# Shaping a minibinder against a DsrE/DsrF-like protein

An arginine in a loop stands out at this site, among neighbours that range from small hydrophobic residues to acidic ones. The target is a DsrE/DsrF-like family protein from Deinococcus, possibly a single domain of it, and the binder is a 91-residue helical miniprotein.

Target sequence: MPSLKIAVVIFEDIKRDSGRVYRALITAEELIEAGEDVTVVFDGSGTESLAAVLDPDSRLHTLFERIRPHVRGACKHCARSHRVADVTEAAGIALLSEYKQHASLPALVREGYTVLTF

Starting binder: GRSREEIERELLAEIAALAALIERLPPGPSEEQRRQIRRLLWRLLWRISRTGFASNRRIRRAIRRLIAAARRRLRDPETERVLRVLLRLAS

The predicted pose of the binder on its target:
Amino acid sequence: MPSLKIAVVIFEDIKRDSGRVYRALITAEELIEAGEDVTVVFDGSGTESLAAVLDPDSRLHTLFERIRPHVRGACKHCARSHRVADVTEAAGIALLSEYKQHASLPALVREGYTVLTF
Amino acid sequence: GRSREEIERELLAEIAALAALIERLPPGPSEEQRRQIRRLLWRLLWRISRTGFASNRRIRRAIRRLIAAARRRLRDPETERVLRVLLRLAS
């Protein structure tokens, strides 16, 4: 039976450390396969990583697509400042603006998520 | 820097060139040809998004014509995913 409630928050820029982005995605996949309650948020420079893995020819694209149904969204302000807001929204991924145009990480904790940051 | 008119002209030229490349594809394009086209489509998507030209009427019209050409010549699911993102971007 599921006993974990995990928010995987991805800050890492795939161009800086693609391995860290990979670790985030496979951690989410492991938890999903175990039947846990998982939500995924792309924040900060992680919004560029999201745009990169949406590319069908990205090395991580297939893995991303497997966990995509569990993606809560991307920080709106950060996606805008990284100039990926339009592509993110066009791909059907929510732009989160719960707090001053940012995704609210405290809201995740309030909802009972343990937050893992990558 | 480049003026917005120069950027618009360059984007329109890029869209037209990609449409022409797609129309020249042989029947049943190879997986390598399809990957090449997807990379070009994705690069175009990035440029339009980062330059802020998604709302430009001439760009939107050109993108719709490109998508129509691509759908006639390329039927694979991966290409269709890129085309759907382009279509939404240009909506």
């Amino acid at each position: 039976m599921p006993s974990l409630k995990i928010a995987v928050v991805i800050f890492e820029d795939i161009k800086r450390d693609s391995g860290r982005v990979y670790r985030a995605l496979i951690t989410a996949e492991e938890l999903i396969e175990a039947g846990e309650d998982v939500t995924v948020v792309f924040d900060g420079s992680g919004t560029e990583s999201l745009a990169a893995v949406l590319d069908p020819d990205s090395r991580l694209h297939t893995l991303f697509e497997r966990i995509r149904p569990h993606v809560r969204g991307a920080c709106k302000h950060c996606a805008r400042s990284h100039r990926v807001a339009d592509v993110t929204e066009a791909a059907g991924i929510a732009l989160l603006s719960e707090y001053k145009q940012h995704a609210s990480l405290p809201a995740l904790v309030r909802e009972g998520y343990t937050v893992l940051t990558f | 820097g480049r003026s917005r008119e120069e950027i618009e002209r360059e984007l329109l030229a890029e869209i037209a060139a990609l449409a022409a490349l797609i129309e020249r594809l042989p029947p049943g394009p190879s997986e390598e040809q399809r990957r090449q086209i997807r990379r070009l489509l994705w690069r175009l998507l990035w440029r339009i998004s980062r330059t802020g030209f998604a709302s430009n009427r001439r760009i939107r019209r050109a993108i719709r014509r490109l998508i129509a050409a691509a759908r006639r010549r390329l039927r694979d699911p991966e290409t269709e995913r890129v085309l759907r993102v382009l279509l939404r971007l240009a909506s």

Nothing here is measured in a lab: every structure and outcome is a computed prediction.

At the start, binder helix 2 lays W42, L45 and W46 against target A51, L54 and V87, while binder helix 4 meets target D86, A90 and A91. Each candidate mutates the reference, meaning the best design so far, and is compared with it.

## 1. Positions 52 and 81

The candidate with G to Q at position 52 and R to N at position 81 is a stronger predicted binder than the starting design. Binder Q52 packs against target R83, where glycine made no steady contact. Position 81 gives up only a faint touch on target H61. The new loop contact is a plausible cause, though neither mutation is isolated. Both carry forward.

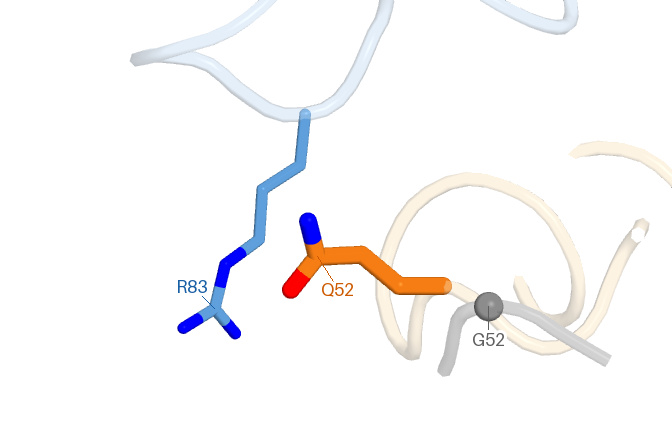
G to Q at position 52 beside target R83, with the old side chain gray, the new one orange and the target blue. Throughout, dashed lines are the polar contacts of just the one model drawn; the description keeps to bonds found in a majority of the models.

## 2. Position 50

R to K at position 50 improves predicted engagement of the target. Lysine keeps the salt bridge to target E48 and the backbone hydrogen bonds with H82 and R83. The pose shifts, and binder Q52 gains a hydrogen bond to target R83. The smaller cation may let the binder seat better. This becomes the reference.

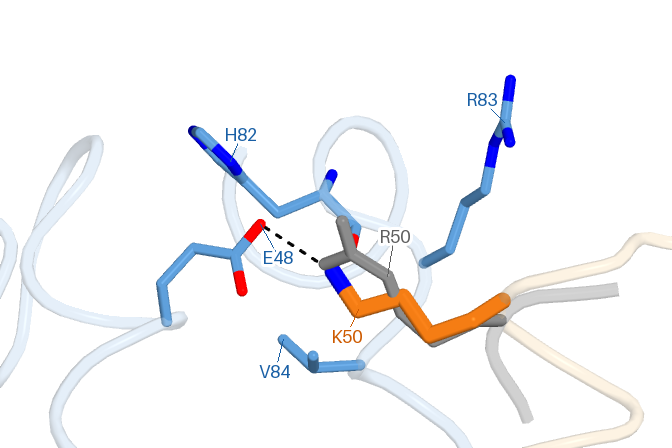
R to K at position 50, with target E48, H82, R83 and V84.

## 3. Positions 39 and 45

Predicted affinity falls sharply after R to K at position 39 and L to F at position 45. Binder K39 loses arginine's salt bridge to target D57, and F45 keeps target V87 but not D86. In the shifted pose, binder K50 also leaves target E48. Shorter reach at 39 or extra bulk at 45 could be responsible. The reference stays.

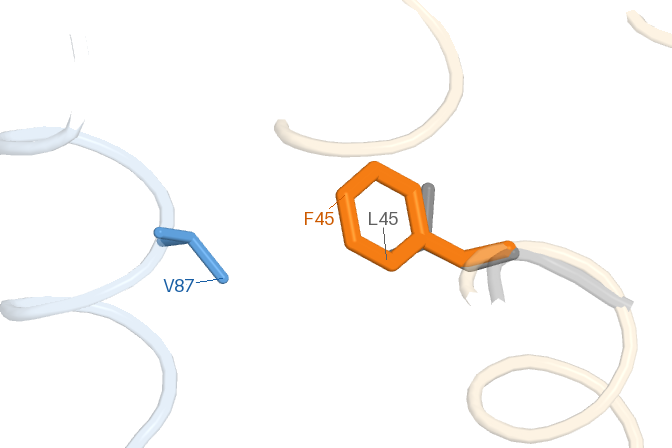
L to F at position 45 near target V87, with the old binder laid onto the new pose.

## 4. Positions 52 and 81

With Q to M at position 52 and N to D at position 81, the candidate is a weaker predicted binder. Methionine packs on target R83 but lacks the amide that hydrogen-bonded to it. Binder D81 makes no steady contact, though its charge may suit this acidic site poorly. Neither is kept.

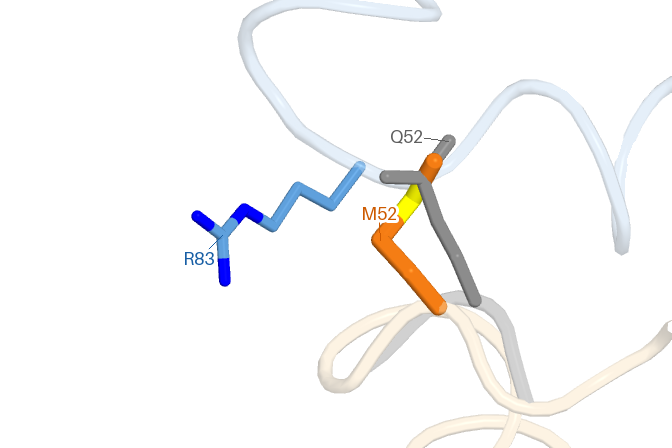
Q to M at position 52 near target R83, with the old binder laid onto the new pose.

## 5. Positions 43, 52 and 81

R to H at position 43, Q to W at position 52 and N to W at position 81 bring a large predicted loss. Position 43 has no steady partner before or after. Binder W52 packs on target R83 without the hydrogen bond, and W81 reaches target L54 and P56. The pose shifts, taking binder W46 off target V87, so new packing seems to come at the expense of old. All are discarded.

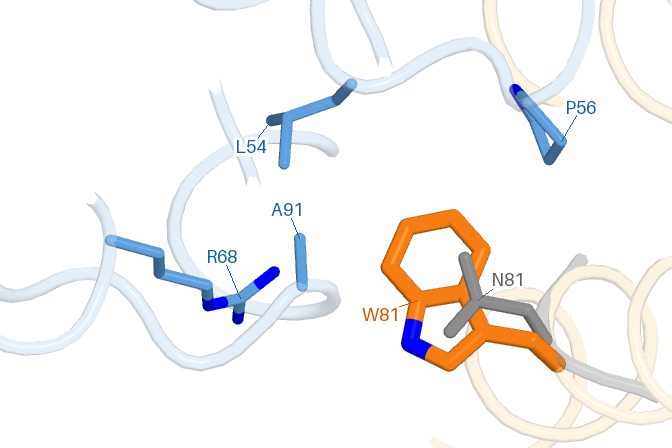
N to W at position 81, with target L54, P56, R68 and A91 and the old binder laid onto the new pose.

## 6. Positions 43 and 88

Modelled affinity is greatly reduced by R to Q at position 43 and R to M at position 88. In the reference, binder R88 forms salt bridges with target D86 and E89; methionine merely packs on A90, and the pose moves. Since position 43 again has no steady contact, the lost charge at 88 is the likelier cause. The reference is unchanged.

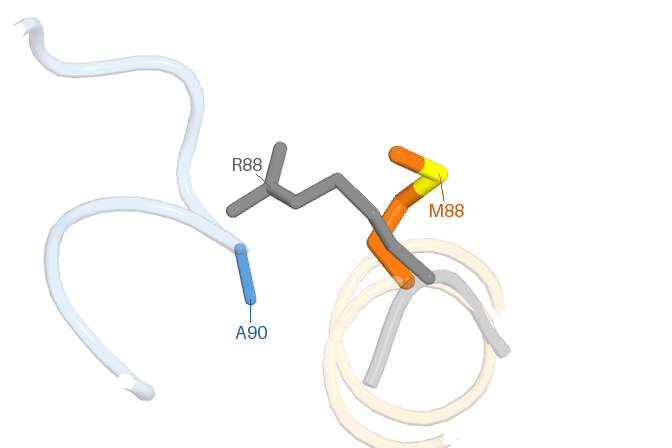
R to M at position 88 near target A90, with the old binder laid onto the new pose.

## 7. Positions 43, 45 and 52

Combining R to H at position 43, L to F at position 45 and Q to E at position 52 gives a much weaker predicted binder. The complex has no reliable placement, so no new contacts can be read. The reference has binder L45 on target D86 and V87, and Q52 on target R83, but we cannot tell which change matters. None is kept.

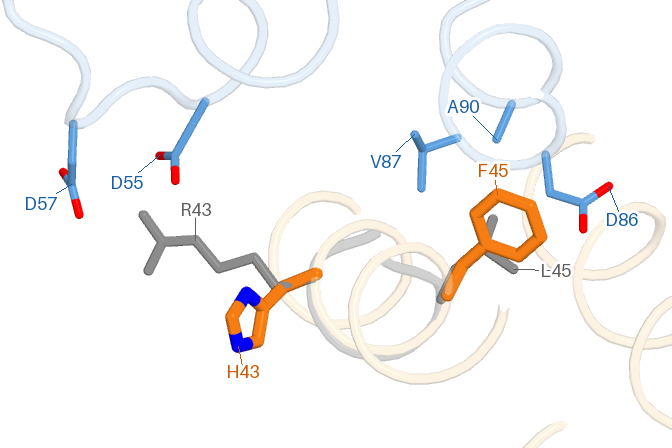
L to F at position 45 and R to H at position 43, laid onto the earlier pose beside target D55, D57, D86, V87 and A90.

## 8. Position 50

K to Q at position 50 causes a large loss in predicted engagement. Glutamine only brushes target H82, R83 and V84, with neither the E48 salt bridge nor the backbone hydrogen bonds. Binder L45 and W46 slip off target V87. This lone mutation suggests that a positive charge here anchors helix 2. Lysine stays.

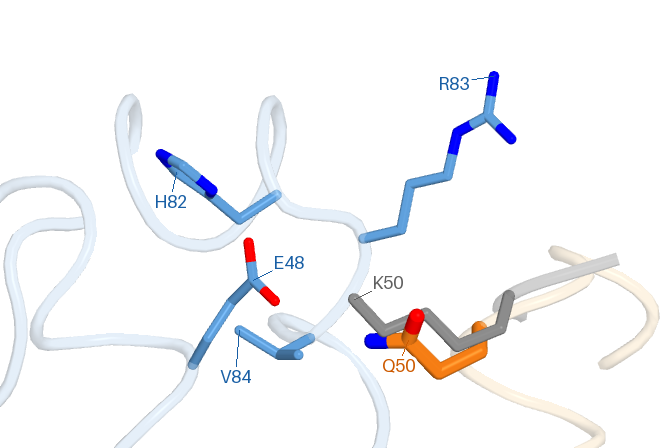
K to Q at position 50, with target E48, H82, R83 and V84.

## 9. Positions 18 and 52

Expected affinity drops steeply after L to F at position 18 and Q to G at position 52. Glycine surrenders the hydrogen bond and nearly all packing with target R83. That probably matters, although binder F18, away from the interface, could also disturb the fold. Both are dropped.

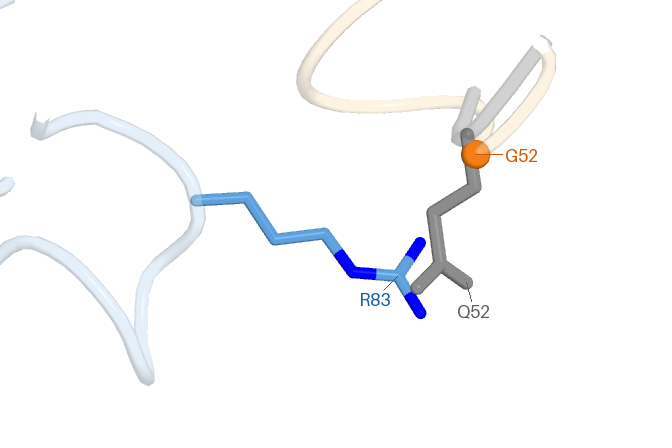
Q to G at position 52, with target R83.

## 10. Position 46

The candidate with W to Y at position 46 is predicted to bind more strongly than the reference. Both rings pack on target A51 and V87, so the contacts do not explain the gain. Y46 carries forward.

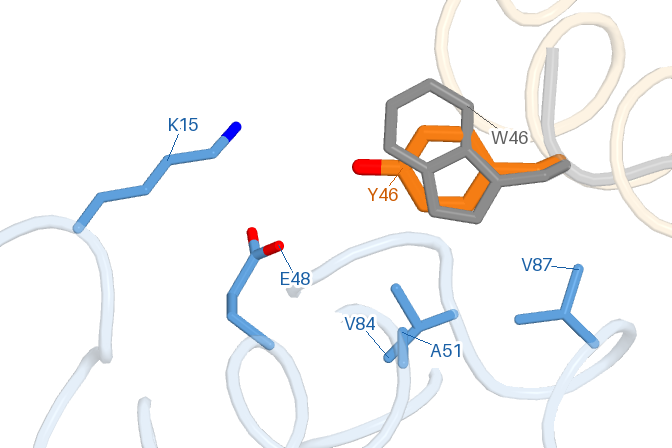
W to Y at position 46, with target K15, E48, A51, V84 and V87.

## 11. Positions 82 and 88

The predicted outcome of V to S at position 82 and R to F at position 88 is a large loss. Binder S82 gives up a marginal contact with target A90. F88 rests on target E89 but cannot form arginine's salt bridges, again suggesting that this acidic patch prefers a cation. The reference holds.

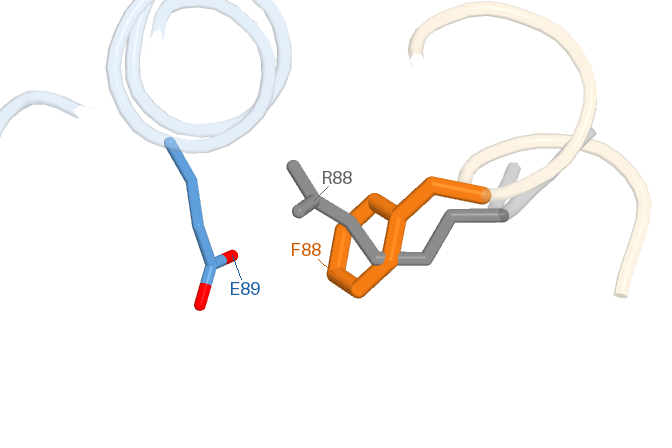
R to F at position 88 near target E89, with the old binder laid onto the new pose.

## 12. Positions 46, 85 and 88

Computed affinity declines after Y to H at position 46, V to L at position 85 and R to A at position 88. Binder H46 only grazes target A51 and V84. L85 trades target D86, E89 and A90 for A91, while A88 exchanges the salt bridges for packing on A90. The pose shifts, and any of these mutations could contribute. None carries forward.

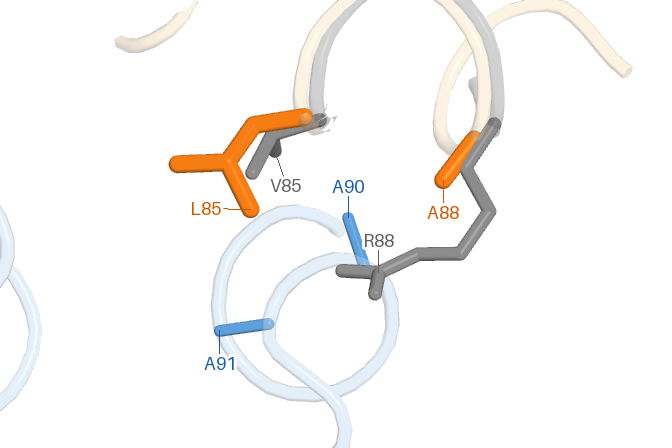
V to L at position 85 and R to A at position 88 near target A90 and A91, with the old binder laid onto the new pose.

## 13. Position 50

K to N at position 50 makes a far weaker predicted binder, with no dependable pose. Short, neutral asparagine cannot reproduce lysine's salt bridge to target E48, which fits the glutamine result. Lysine remains.

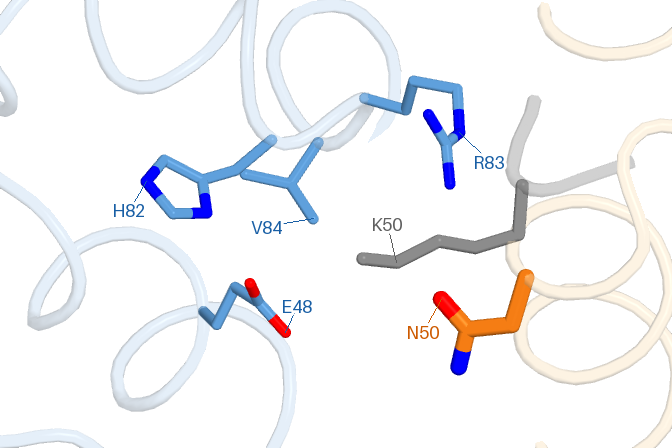
K to N at position 50, with target E48, H82, R83 and V84.

## 14. Positions 81 and 82

N to R at position 81 and V to Y at position 82 improve modelled engagement. Both old residues only skimmed target A90. Now binder R81 hydrogen-bonds to its backbone and packs on target A90 and G92, while Y82 also packs on A90. The starting arginine thus returns with different partners, a reminder that context matters. The pair joins the reference, with credit unresolved.

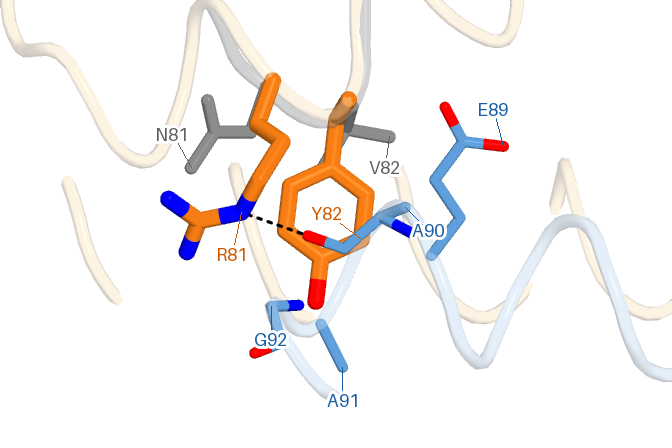
N to R at position 81 and V to Y at position 82, with target E89, A90, A91 and G92.

## 15. Positions 49 and 81

Predicted affinity is much lower after S to H at position 49 and R to I at position 81, and the pose is too uncertain to read. Histidine may crowd target R83 and D86, which serine only just reaches. Isoleucine also lacks a side-chain donor for the target A90 backbone. Neither is retained.

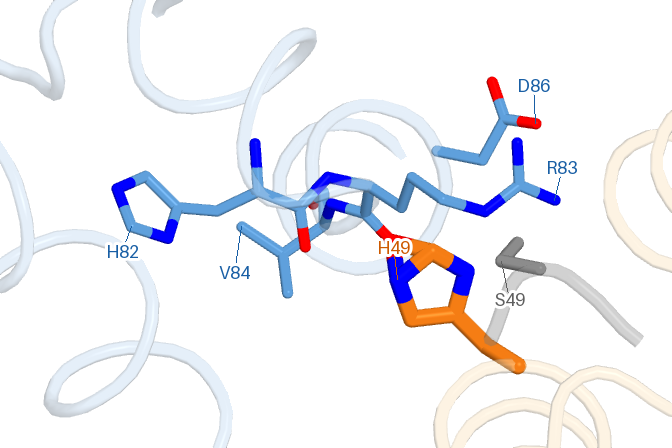
S to H at position 49, with target H82, R83, V84 and D86.

## 16. Positions 39, 50 and 82

With R to F at position 39, K to L at position 50 and Y to M at position 82, the candidate is expected to bind more weakly. Binder F39 packs on target D55 and P56 but loses the D57 salt bridge. L50 loses its hold on target E48 and the nearby backbone, while M82 still packs on target A90. The missing charges are the likely cost. The reference stands.

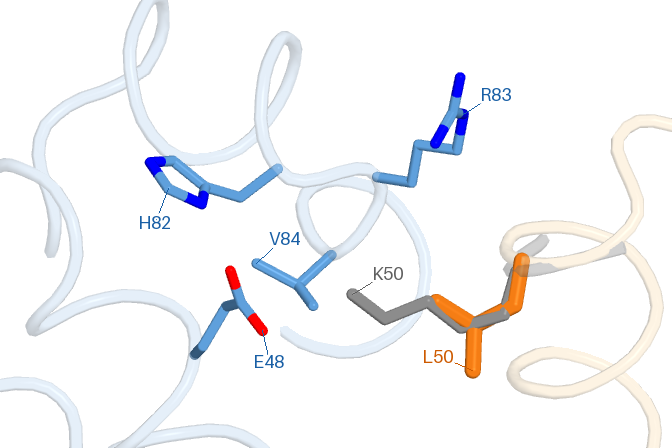
K to L at position 50, with target E48, H82, R83 and V84.

## 17. Positions 21, 42 and 49

L to A at position 21, W to F at position 42 and S to G at position 49 yield a gain in predicted engagement. Binder A21 is off the interface, F42 keeps tryptophan's contacts with target L54, D55 and V87, and G49 lightly touches target R83. Binder Y46 picks up packing on target A51 and V84, while L45 leaves target D86. Smaller side chains may let helix 2 settle, but no single mutation can be credited. All are kept.

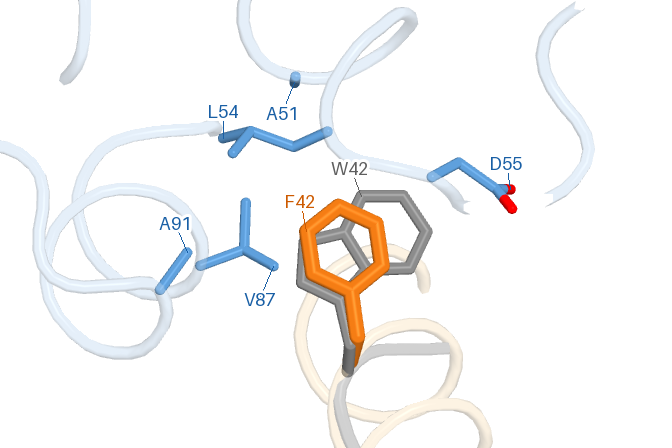
W to F at position 42, with target A51, L54, D55, V87 and A91.

## What this target wants

Candidate 17 is the best design, with a confidently modelled interface and far better predicted binding than the start.

Final binder: GRSREEIERELLAEIAALAAAIERLPPGPSEEQRRQIRRLLFRLLYRIGKTQFASNRRIRRAIRRLIAAARRRLRDPETERYLRVLLRLAS

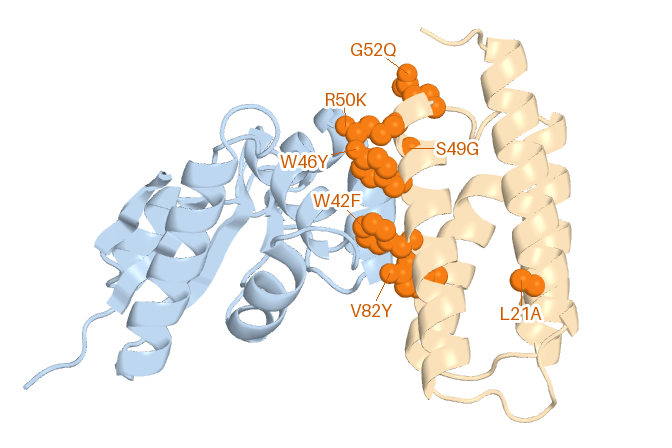
The final complex, with the target pale blue, the binder pale orange and side chains that differ from the start as orange spheres.

The predictions favor a hydrophobic centre of moderate bulk: binder F42, L45 and Y46 around target V87, extending to L54, A51 and V84. Tyrosine's advantage over tryptophan at 46 is shown by a single mutation.

The clearest preference is for a cation at binder position 50, ideally lysine, engaging target E48 and the H82 and R83 backbone. Nearby, binder Q52 offers target R83 both packing and a hydrogen bond.

Evidence from combined mutations also favors binder R88 against target D86 and E89, and R39 against target D57, which R43 joins in the final model. Binder R81, Y82 and V85 cover target A90.

The predictions argue against neutral residues at 50 and, less conclusively, against hydrophobic replacements at 88, losing glutamine at 52, or adding bulk at 45 or 49.